Student: The target is the cell division protein SepF from Frankiaceae, possibly just one domain of it. The binder is a 63-residue minibinder. Here are both chains.
Target sequence: MSDDASPDEEALVFEVADYGDAHHAITAYRENGVVIVDYRAADEATQRRVADICTGASLARGFSPFRLATGVYFLTTGRFPTRTERQKFRD
Starting binder: MKSPEEIYNEYLDRIYKETDKAGAQKLVQEMYDELEEEGIDDDEAYDMVKELWKEVQKKFENQ

Folding the sequences together gives this model.
């Protein structure tokens, strides 16, 4: 069975301010599937590190993170973000 | 000034030259950024970007 998402599906959002938060988000991505990582609350240096961690985790699965907003990454297992997921972070 | 169709076709051509799926997916993100910068209607931009995403999946499906 494919992992088709309904138009209203919303991936879990992980608010990441430090490495512990990042660890939880990446573990969820590895074990449970698509996640959204919101690292806007982290300080500038931590944001760069989190972005790199997310990029590395996504690349390990053969994907690139999709940017929903500055500081918000969609980490995919193959599907595109739904309109609901995209709009959640739109102004 | 490029039309939305010209933008889409340029990115599609670039995607067909990509040998790496993650690189092709990055191009999908780049097209989205360009459409937003050009002021394309949000719903139209989303549909176009989703369509380009599907083309990436088709290209790399047999690898």
């Amino acid at each position: 069975m494919s992992d088709d998402a309904s138009p209203d599906e919303e991936a879990l959002v992980f608010e990441v301010a430090d490495y512990g938060d990042a660890h939880h988000a990446i573990t969820a991505y590895r074990e449970n599937g698509v996640v959204i990582v919101d690292y806007r609350a982290a300080d500038e240096a931590t944001q760069r590190r989190v972005a790199d961690i997310c990029t590395g985790a996504s690349l390990a699965r053969g994907f690139s993170p999709f940017r929903l907003a500055t500081g918000v990454y969609f980490l995919t297992t193959g599907r595109f973000p739904t309109r609901t997921e995209r709009q959640k972070f739109r102004d | 000034m490029k039309s939305p169709e010209e933008i889409y076709n340029e990115y599609l051509d670039r995607i067909y030259k990509e040998t790496d799926k993650a690189g092709a997916q990055k191009l999908v993100q780049e097209m989205y950024d360009e459409l937003e910068e050009e002021g394309i209607d949000d719903d139209e931009a989303y549909d176009m970007v989703k369509e380009l995403w599907k083309e990436v999946q088709k290209k790399f499906e047999n690898q």
What is SepF, and where does the binder sit?

Tutor: SepF helps link the bacterial division machinery to the membrane. The modelled site combines greasy and charged surface: Phe63, Phe66 and Phe80 offer aromatic rings, while Arg67, Arg83, Arg86 and Arg90 bring positive charge. The binder meets it with helices 2 and 3. Both the structures and the changes in binding described here are computed; none has been measured.

Student: First step: Gln29Leu on helix 2 with Trp53Phe on helix 3. Is this variant a stronger binder than the starting design?

Tutor: No, it is predicted to be much weaker, so the starting design stays the best. Gln29 touches the target's Phe66 and Arg67, and its side chain hydrogen-bonds to Arg67's backbone. Trp53 lies against Arg79 and Phe80. Leucine cannot make that hydrogen bond, which may contribute, but the variant's modelled pose is too uncertain to show new contacts, and the two changes aren't separated.

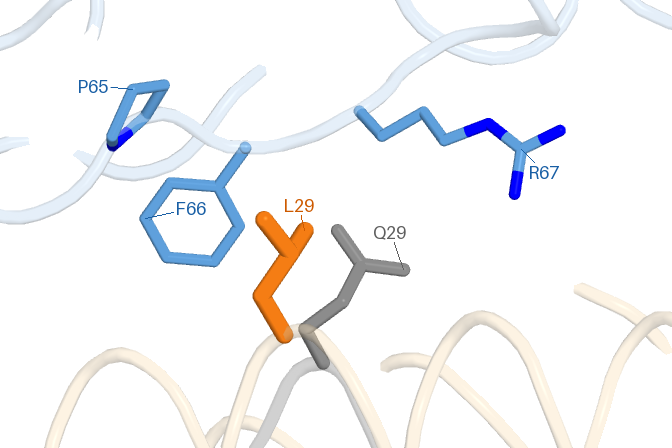
Close-up of Gln29Leu near the target's Pro65, Phe66 and Arg67, with the old side chain gray, the new one orange and target residues blue. Only one of the repeated predictions is pictured each time, with dashes for its possible hydrogen bonds; the description keeps to bonds found in a majority of the models.

Student: Next, Lys50Glu alone, on helix 3. What happens to affinity for the target?

Tutor: Affinity is predicted to fall, so the best design so far is unchanged. Lys50 touches Phe80, and Glu50 still does, so the local contact doesn't explain the loss. Elsewhere, the binder's Gln25 loses its hydrogen bond to Ser64's backbone, Glu36 its salt bridge with Arg90, and Asp42 its salt bridge with Arg86. Fewer polar contacts may account for the drop.

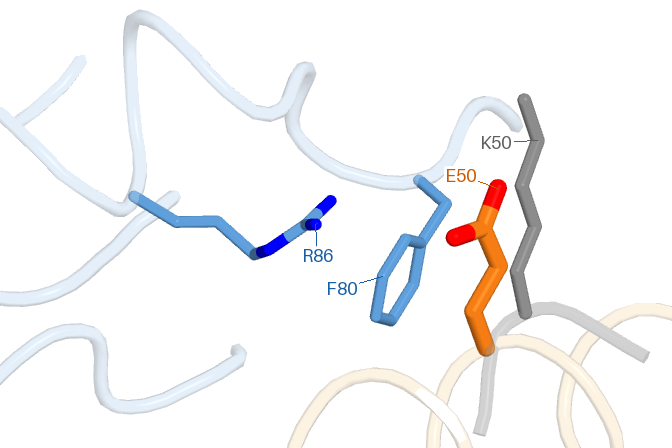
Close-up of Lys50Glu with the target's Phe80 and Arg86.

Student: Then Trp53Gln, also on helix 3. Does the binder now bind more or less avidly?

Tutor: Much less avidly, by prediction, and the starting design remains the best. Trp53 covers Arg79 and Phe80 with a large aromatic surface. Glutamine is smaller and polar, so it probably makes a poorer partner for Phe80. The model gives no reliable pose for the variant, so its actual contacts stay unknown.

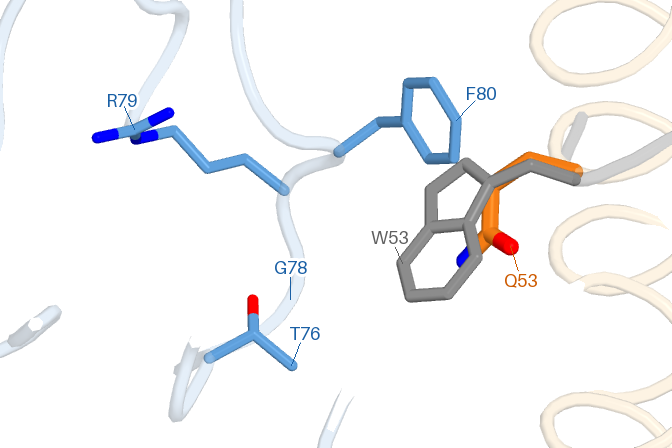
Close-up of Trp53Gln, laid onto the earlier design's pose, with the target's Thr76, Gly78, Arg79 and Phe80.

Student: What's the verdict on Gln25Phe, on helix 2?

Tutor: Favourable: binding is predicted to improve, and this becomes the best design so far. Gln25 touches Phe63 and hydrogen-bonds through its side chain to Ser64's backbone. Phe25 gives up that bond but keeps Phe63, where an aromatic ring is likely a better match. Nearby, Lys21 and Ala22 now reach Gly62, Ala22 through a backbone-to-backbone hydrogen bond. The gain comes despite losing the salt bridge between Glu36 and Arg90.

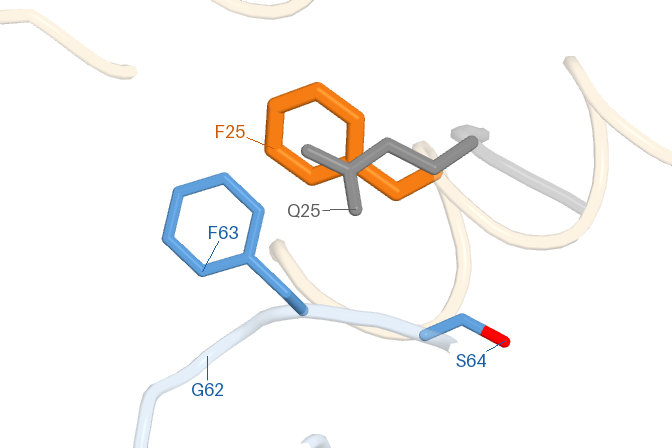
Close-up of Gln25Phe with the target's Gly62, Phe63 and Ser64.

Student: Building on that, Lys26Glu on helix 2 and Val49Tyr on helix 3. Is the pair stronger than the best design so far?

Tutor: No, the prediction is much weaker binding, and the Phe25 design stays in front. Position 26 only grazes the target, at Ser64 before and at Leu59 and Ser64 after. Val49 touches Phe66 and Phe80, and so does Tyr49. What disappears is on helix 2: Lys21's contact with Gly62, and Ala22's backbone bond to Gly62 and contact with Phe63. Tyrosine's extra bulk may disturb the fit, though the pair doesn't show which change is responsible.

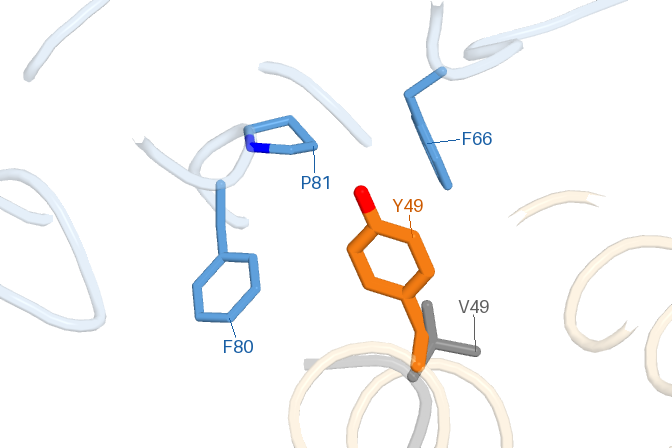
Close-up of Val49Tyr with the target's Phe66, Phe80 and Pro81.

Student: Now four changes on helix 2: Lys21Tyr, Lys26His, Tyr32Trp and Asp33Trp. What happens to affinity?

Tutor: It is expected to fall sharply, so the best design so far doesn't change. Trp32 actually gains contacts, adding Phe80 and Arg86 to the Phe66 that Tyr32 already touches. Tyr21 keeps Phe63 but loses Gly62, and His26 still only brushes Ser64. Asp33 had a salt bridge with Arg67, whereas Trp33 merely rests against it. Losing that charge pairing is a plausible cost, but four changes together can't be untangled.

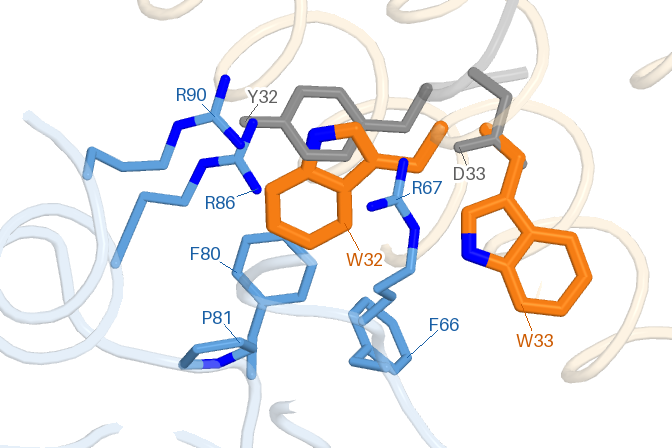
Close-up of Tyr32Trp and Asp33Trp with the target's Phe66, Arg67, Phe80, Pro81, Arg86 and Arg90.

Student: Another four: Ala22Lys and Phe25Tyr on helix 2, Asp42Ile and Tyr46Asn on helix 3. More or less avid?

Tutor: Far less avid, according to the model, and the Phe25 design is kept. Ala22 touches Leu59, Gly62 and Phe63, and Phe25 touches Phe63. Asp42 forms salt bridges with Arg86 and Arg90. Tyr46 contacts Phe80, Arg83 and Arg86, and its side chain hydrogen-bonds to the backbones of Pro81 and Arg83. Isoleucine has no charge to offer two arginines, which may be part of the problem. No dependable pose emerges, so the new contacts can't be read or the blame divided.

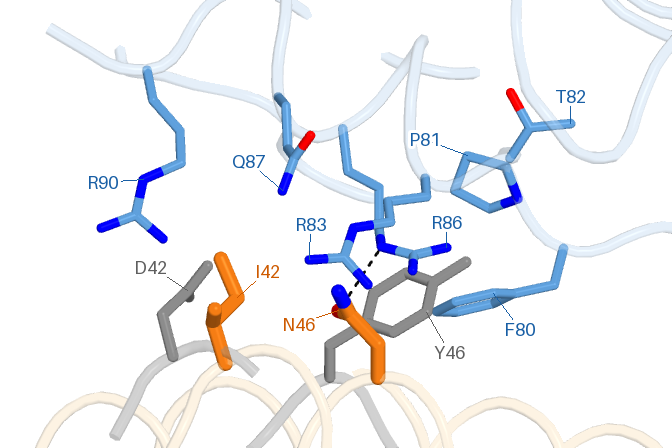
Close-up of Tyr46Asn and Asp42Ile with the target's Phe80, Pro81, Thr82, Arg83, Arg86, Gln87 and Arg90.

Student: What's the verdict on Val49Ala with Lys50Glu, neighbours on helix 3?

Tutor: Favourable: the pair is predicted to bind better and becomes the best design so far. Ala49 still meets Phe66 and Phe80, and Glu50 still meets Phe80. Asp43 gains a salt bridge with Arg90, while Tyr46 loses its contact with Arg83 and its hydrogen bond to that residue's backbone. The added charge pairing may help. Lys50Glu alone looked worse in the starting design, but that background had Gln25, so the comparison doesn't prove that Ala49 makes the difference.

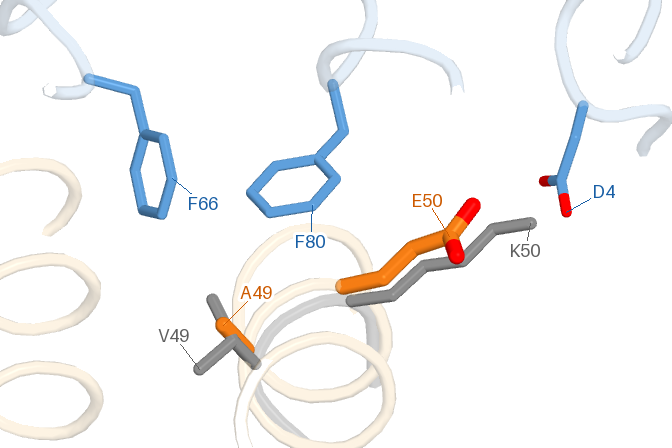
Close-up of Val49Ala and Lys50Glu with the target's Asp4, Phe66 and Phe80.

Student: Next come four helix 3 changes: Asp42Glu, Tyr46Phe, Trp53Phe and Gln57Met. Is this stronger than the best design so far?

Tutor: Yes, it is predicted to be stronger, and all four are carried forward. Glu42 keeps the salt bridges with Arg86 and Arg90 and adds a backbone hydrogen bond to Arg86. Phe46 gives up the hydrogen bond to Pro81's backbone, but touches Pro81, Thr82 and Arg83 as well as Phe66, Phe80 and Arg86. Phe53 still covers Thr76, Arg79 and Phe80, and now touches Gly78 instead of hydrogen-bonding to its backbone. Met57 likewise swaps a hydrogen bond to Gly78's backbone for simple contact. Broader nonpolar contact may outweigh the lost bonds, but no single change can claim the credit.

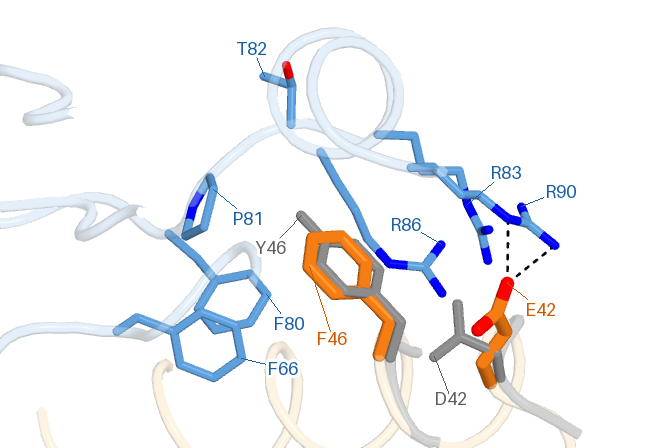
Close-up of Tyr46Phe and Asp42Glu with the target's Phe66, Phe80, Pro81, Thr82, Arg83, Arg86 and Arg90.

Student: What does Met1Pro, in the loop at the start of the chain, do to affinity?

Tutor: Affinity is predicted to hold steady, and the best design so far is retained without this change. Neither Met1 nor Pro1 has a lasting contact with the target, so a neutral result is unsurprising.

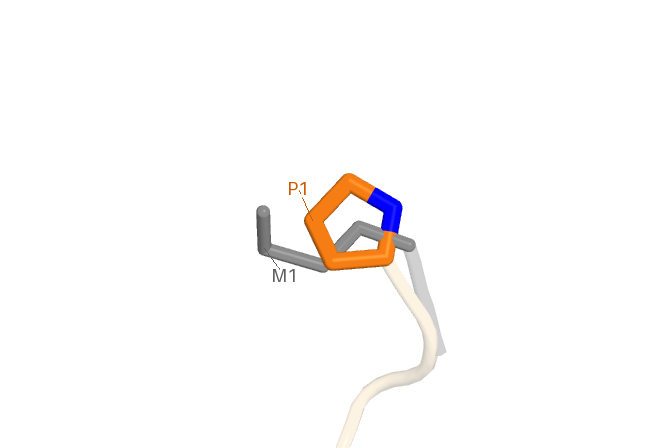
Close-up of Met1Pro, with no target residue close enough to be drawn.

Student: And Phe53Asp on helix 3: more avid or less?

Tutor: Less avid, by prediction, so Phe53 stays. The phenylalanine touches Thr76, Gly78, Arg79 and Phe80; the aspartate keeps only Phe80. A small, charged side chain is probably a poor replacement for an aromatic ring here, even with Arg79 nearby.

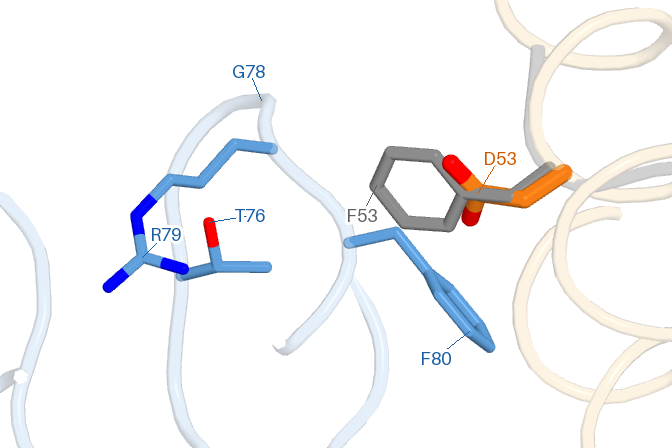
Close-up of Phe53Asp with the target's Thr76, Gly78, Arg79 and Phe80.

Student: What's the verdict on Lys21Leu, on helix 2, with Asp47Trp, on helix 3?

Tutor: Unfavourable, with much weaker binding predicted; the best design so far stands. Leu21 keeps Phe63 but loses Gly62. Asp47 had a salt bridge with Arg83, and Trp47 finds no stable partner. Phe25 picks up Ser64, Phe66 and Thr76, but Ala22 loses Leu59 and Gly62, and Phe46 loses Phe66. The missing negative charge opposite Arg83 is a likely factor, though the two changes come together.

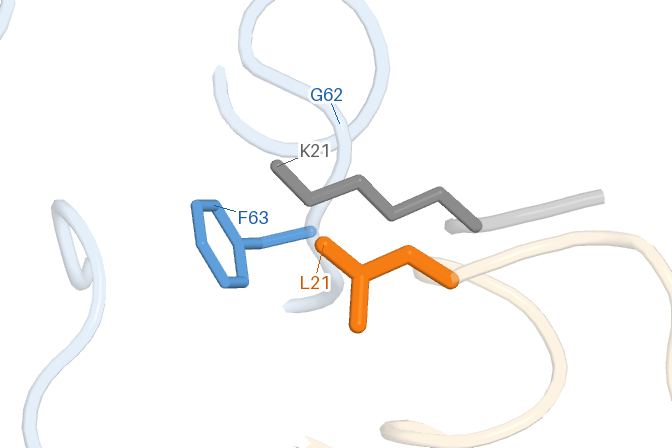
Close-up of Lys21Leu with the target's Gly62 and Phe63.

Student: Back to position 53, with Phe53Val. Is it stronger than the best design so far?

Tutor: No, it is predicted to be much weaker, and Phe53 is kept. Val53 holds on to Arg79 and Phe80 but loses Thr76 and Gly78. Phe25 gains Ser64, Thr76 and Gly78, while Ala22 loses Leu59, Glu42 its backbone hydrogen bond to Arg86, and Phe46 its contact with Phe66. Valine is nonpolar but smaller and not aromatic, so greasiness alone seems insufficient. The contacts don't explain why it fares worse than aspartate.

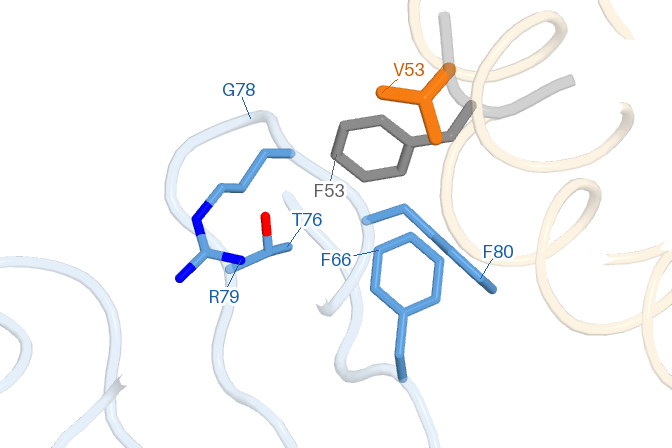
Close-up of Phe53Val with the target's Phe66, Thr76, Gly78, Arg79 and Phe80.

Student: Now Lys21Pro on helix 2, with Phe46Arg, Asp47Gln and Glu50Tyr on helix 3. What happens to affinity?

Tutor: A large fall is predicted, and the best design so far is unchanged. Lys21 touches Gly62 and Phe63, Phe46 spans Phe66 through Arg86, Asp47 pairs with Arg83, and Glu50 meets Phe80. Arg46 would put positive charge beside Arg83 and Arg86, a likely source of repulsion. With no trustworthy pose and four changes at once, that remains only one possible cause.

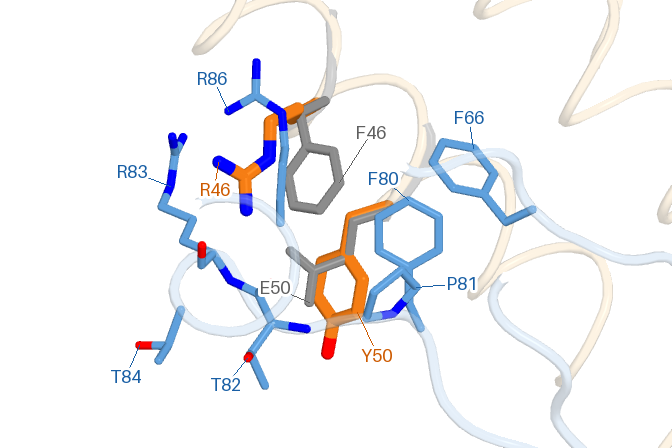
Close-up of Phe46Arg and Glu50Tyr, laid onto the earlier design's pose, with the target's Phe66, Phe80, Pro81, Thr82, Arg83, Thr84 and Arg86.

Student: With Ala22Glu on helix 2 and Asp47Asn on helix 3, is binding more or less avid?

Tutor: Less avid, it is predicted, so neither change is kept. Glu22 still touches Leu59, Gly62 and Phe63, but the backbone-to-backbone hydrogen bond with Gly62 is gone. Asn47 replaces the salt bridge to Arg83 with a hydrogen bond. Asparagine lacks aspartate's charge, so a weaker hold on Arg83 is plausible, but the pair doesn't show which change matters more.

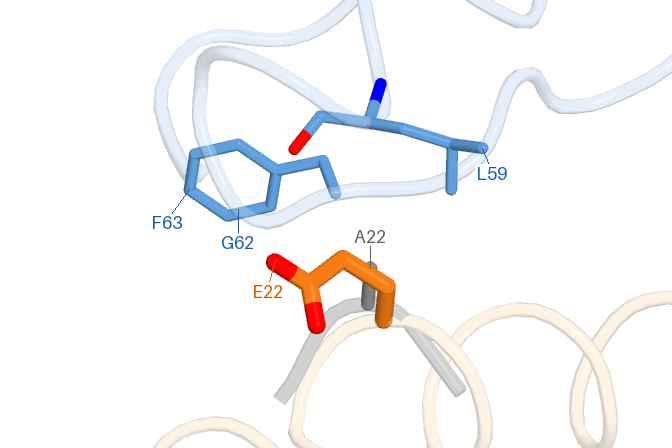
Close-up of Ala22Glu with the target's Leu59, Gly62 and Phe63.

Student: What's the verdict on Lys26Ala, Tyr32Phe and Glu37Ala on helix 2, plus Met48Leu on helix 3?

Tutor: Neutral: predicted binding is about the same, and the best design so far stays as it was. Ala26 grazes Ser64 just as Lys26 did, and Phe32 keeps Tyr32's contact with Phe66. Positions 37 and 48 have no lasting target contact before or after. Glu42 loses its backbone hydrogen bond to Arg86, with no visible net cost. Phe32 keeps the aromatic ring, which probably matters more here than the hydroxyl.

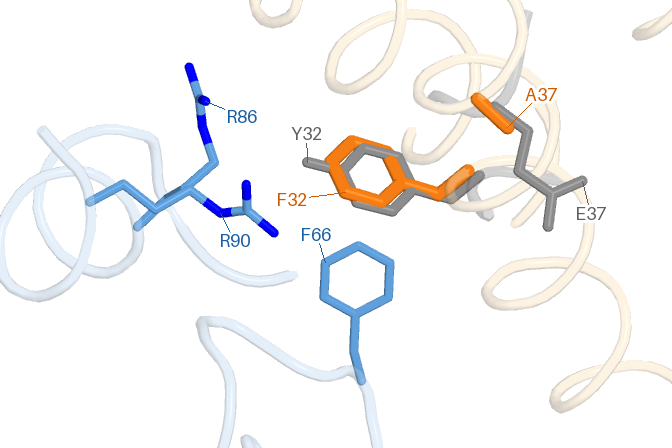
Close-up of Tyr32Phe and Glu37Ala with the target's Phe66, Arg86 and Arg90.

Student: So which design is the overall best?

Tutor: The one with Gln25Phe, Val49Ala, Lys50Glu, Asp42Glu, Tyr46Phe, Trp53Phe and Gln57Met. Its predicted improvement over the start is large.
Final binder: MKSPEEIYNEYLDRIYKETDKAGAFKLVQEMYDELEEEGIDEDEAFDMAEELFKEVMKKFENQ

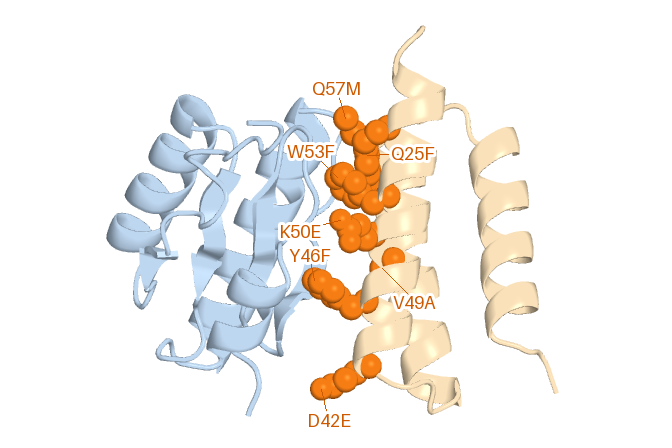
The whole final complex, with the target pale blue, the binder pale orange and the side chains that differ from the start shown as orange spheres.

Student: What does this target want from a binder?

Tutor: The predictions favor aromatic side chains facing its phenylalanines. Position 53 is the clearest case: glutamine, aspartate and valine each lose ground when tried alone. Phe25, also tested alone, suits Phe63. Phe46 covers the surface from Phe66 to Arg86, though it arrived with other changes. At position 32, tyrosine and phenylalanine look interchangeable.

Against the arginines, they favor acids: Asp33 for Arg67, Glu42 for Arg86 and Arg90, Asp43 for Arg83 and Arg86, and Asp47 for Arg83. Replacements at 33 and 47 appear only in weaker variants, always alongside other changes, so that support is suggestive.

Small alanines at 22 and 49 seem to suit their close quarters, again with evidence from combined changes. Gln29 is worth keeping for its hydrogen bond to Arg67's backbone, and Lys21 for its contacts with Gly62 and Phe63. Glu50 depends on context: it looks harmful alone in the starting design, yet is part of the best one.

What to avoid is trimming the ring at 53, and probably also removing negative charge opposite the arginines or placing positive charge at 46. Positions 1, 26, 37 and 48 have little or no contact with the target, so they offer little to gain at the interface.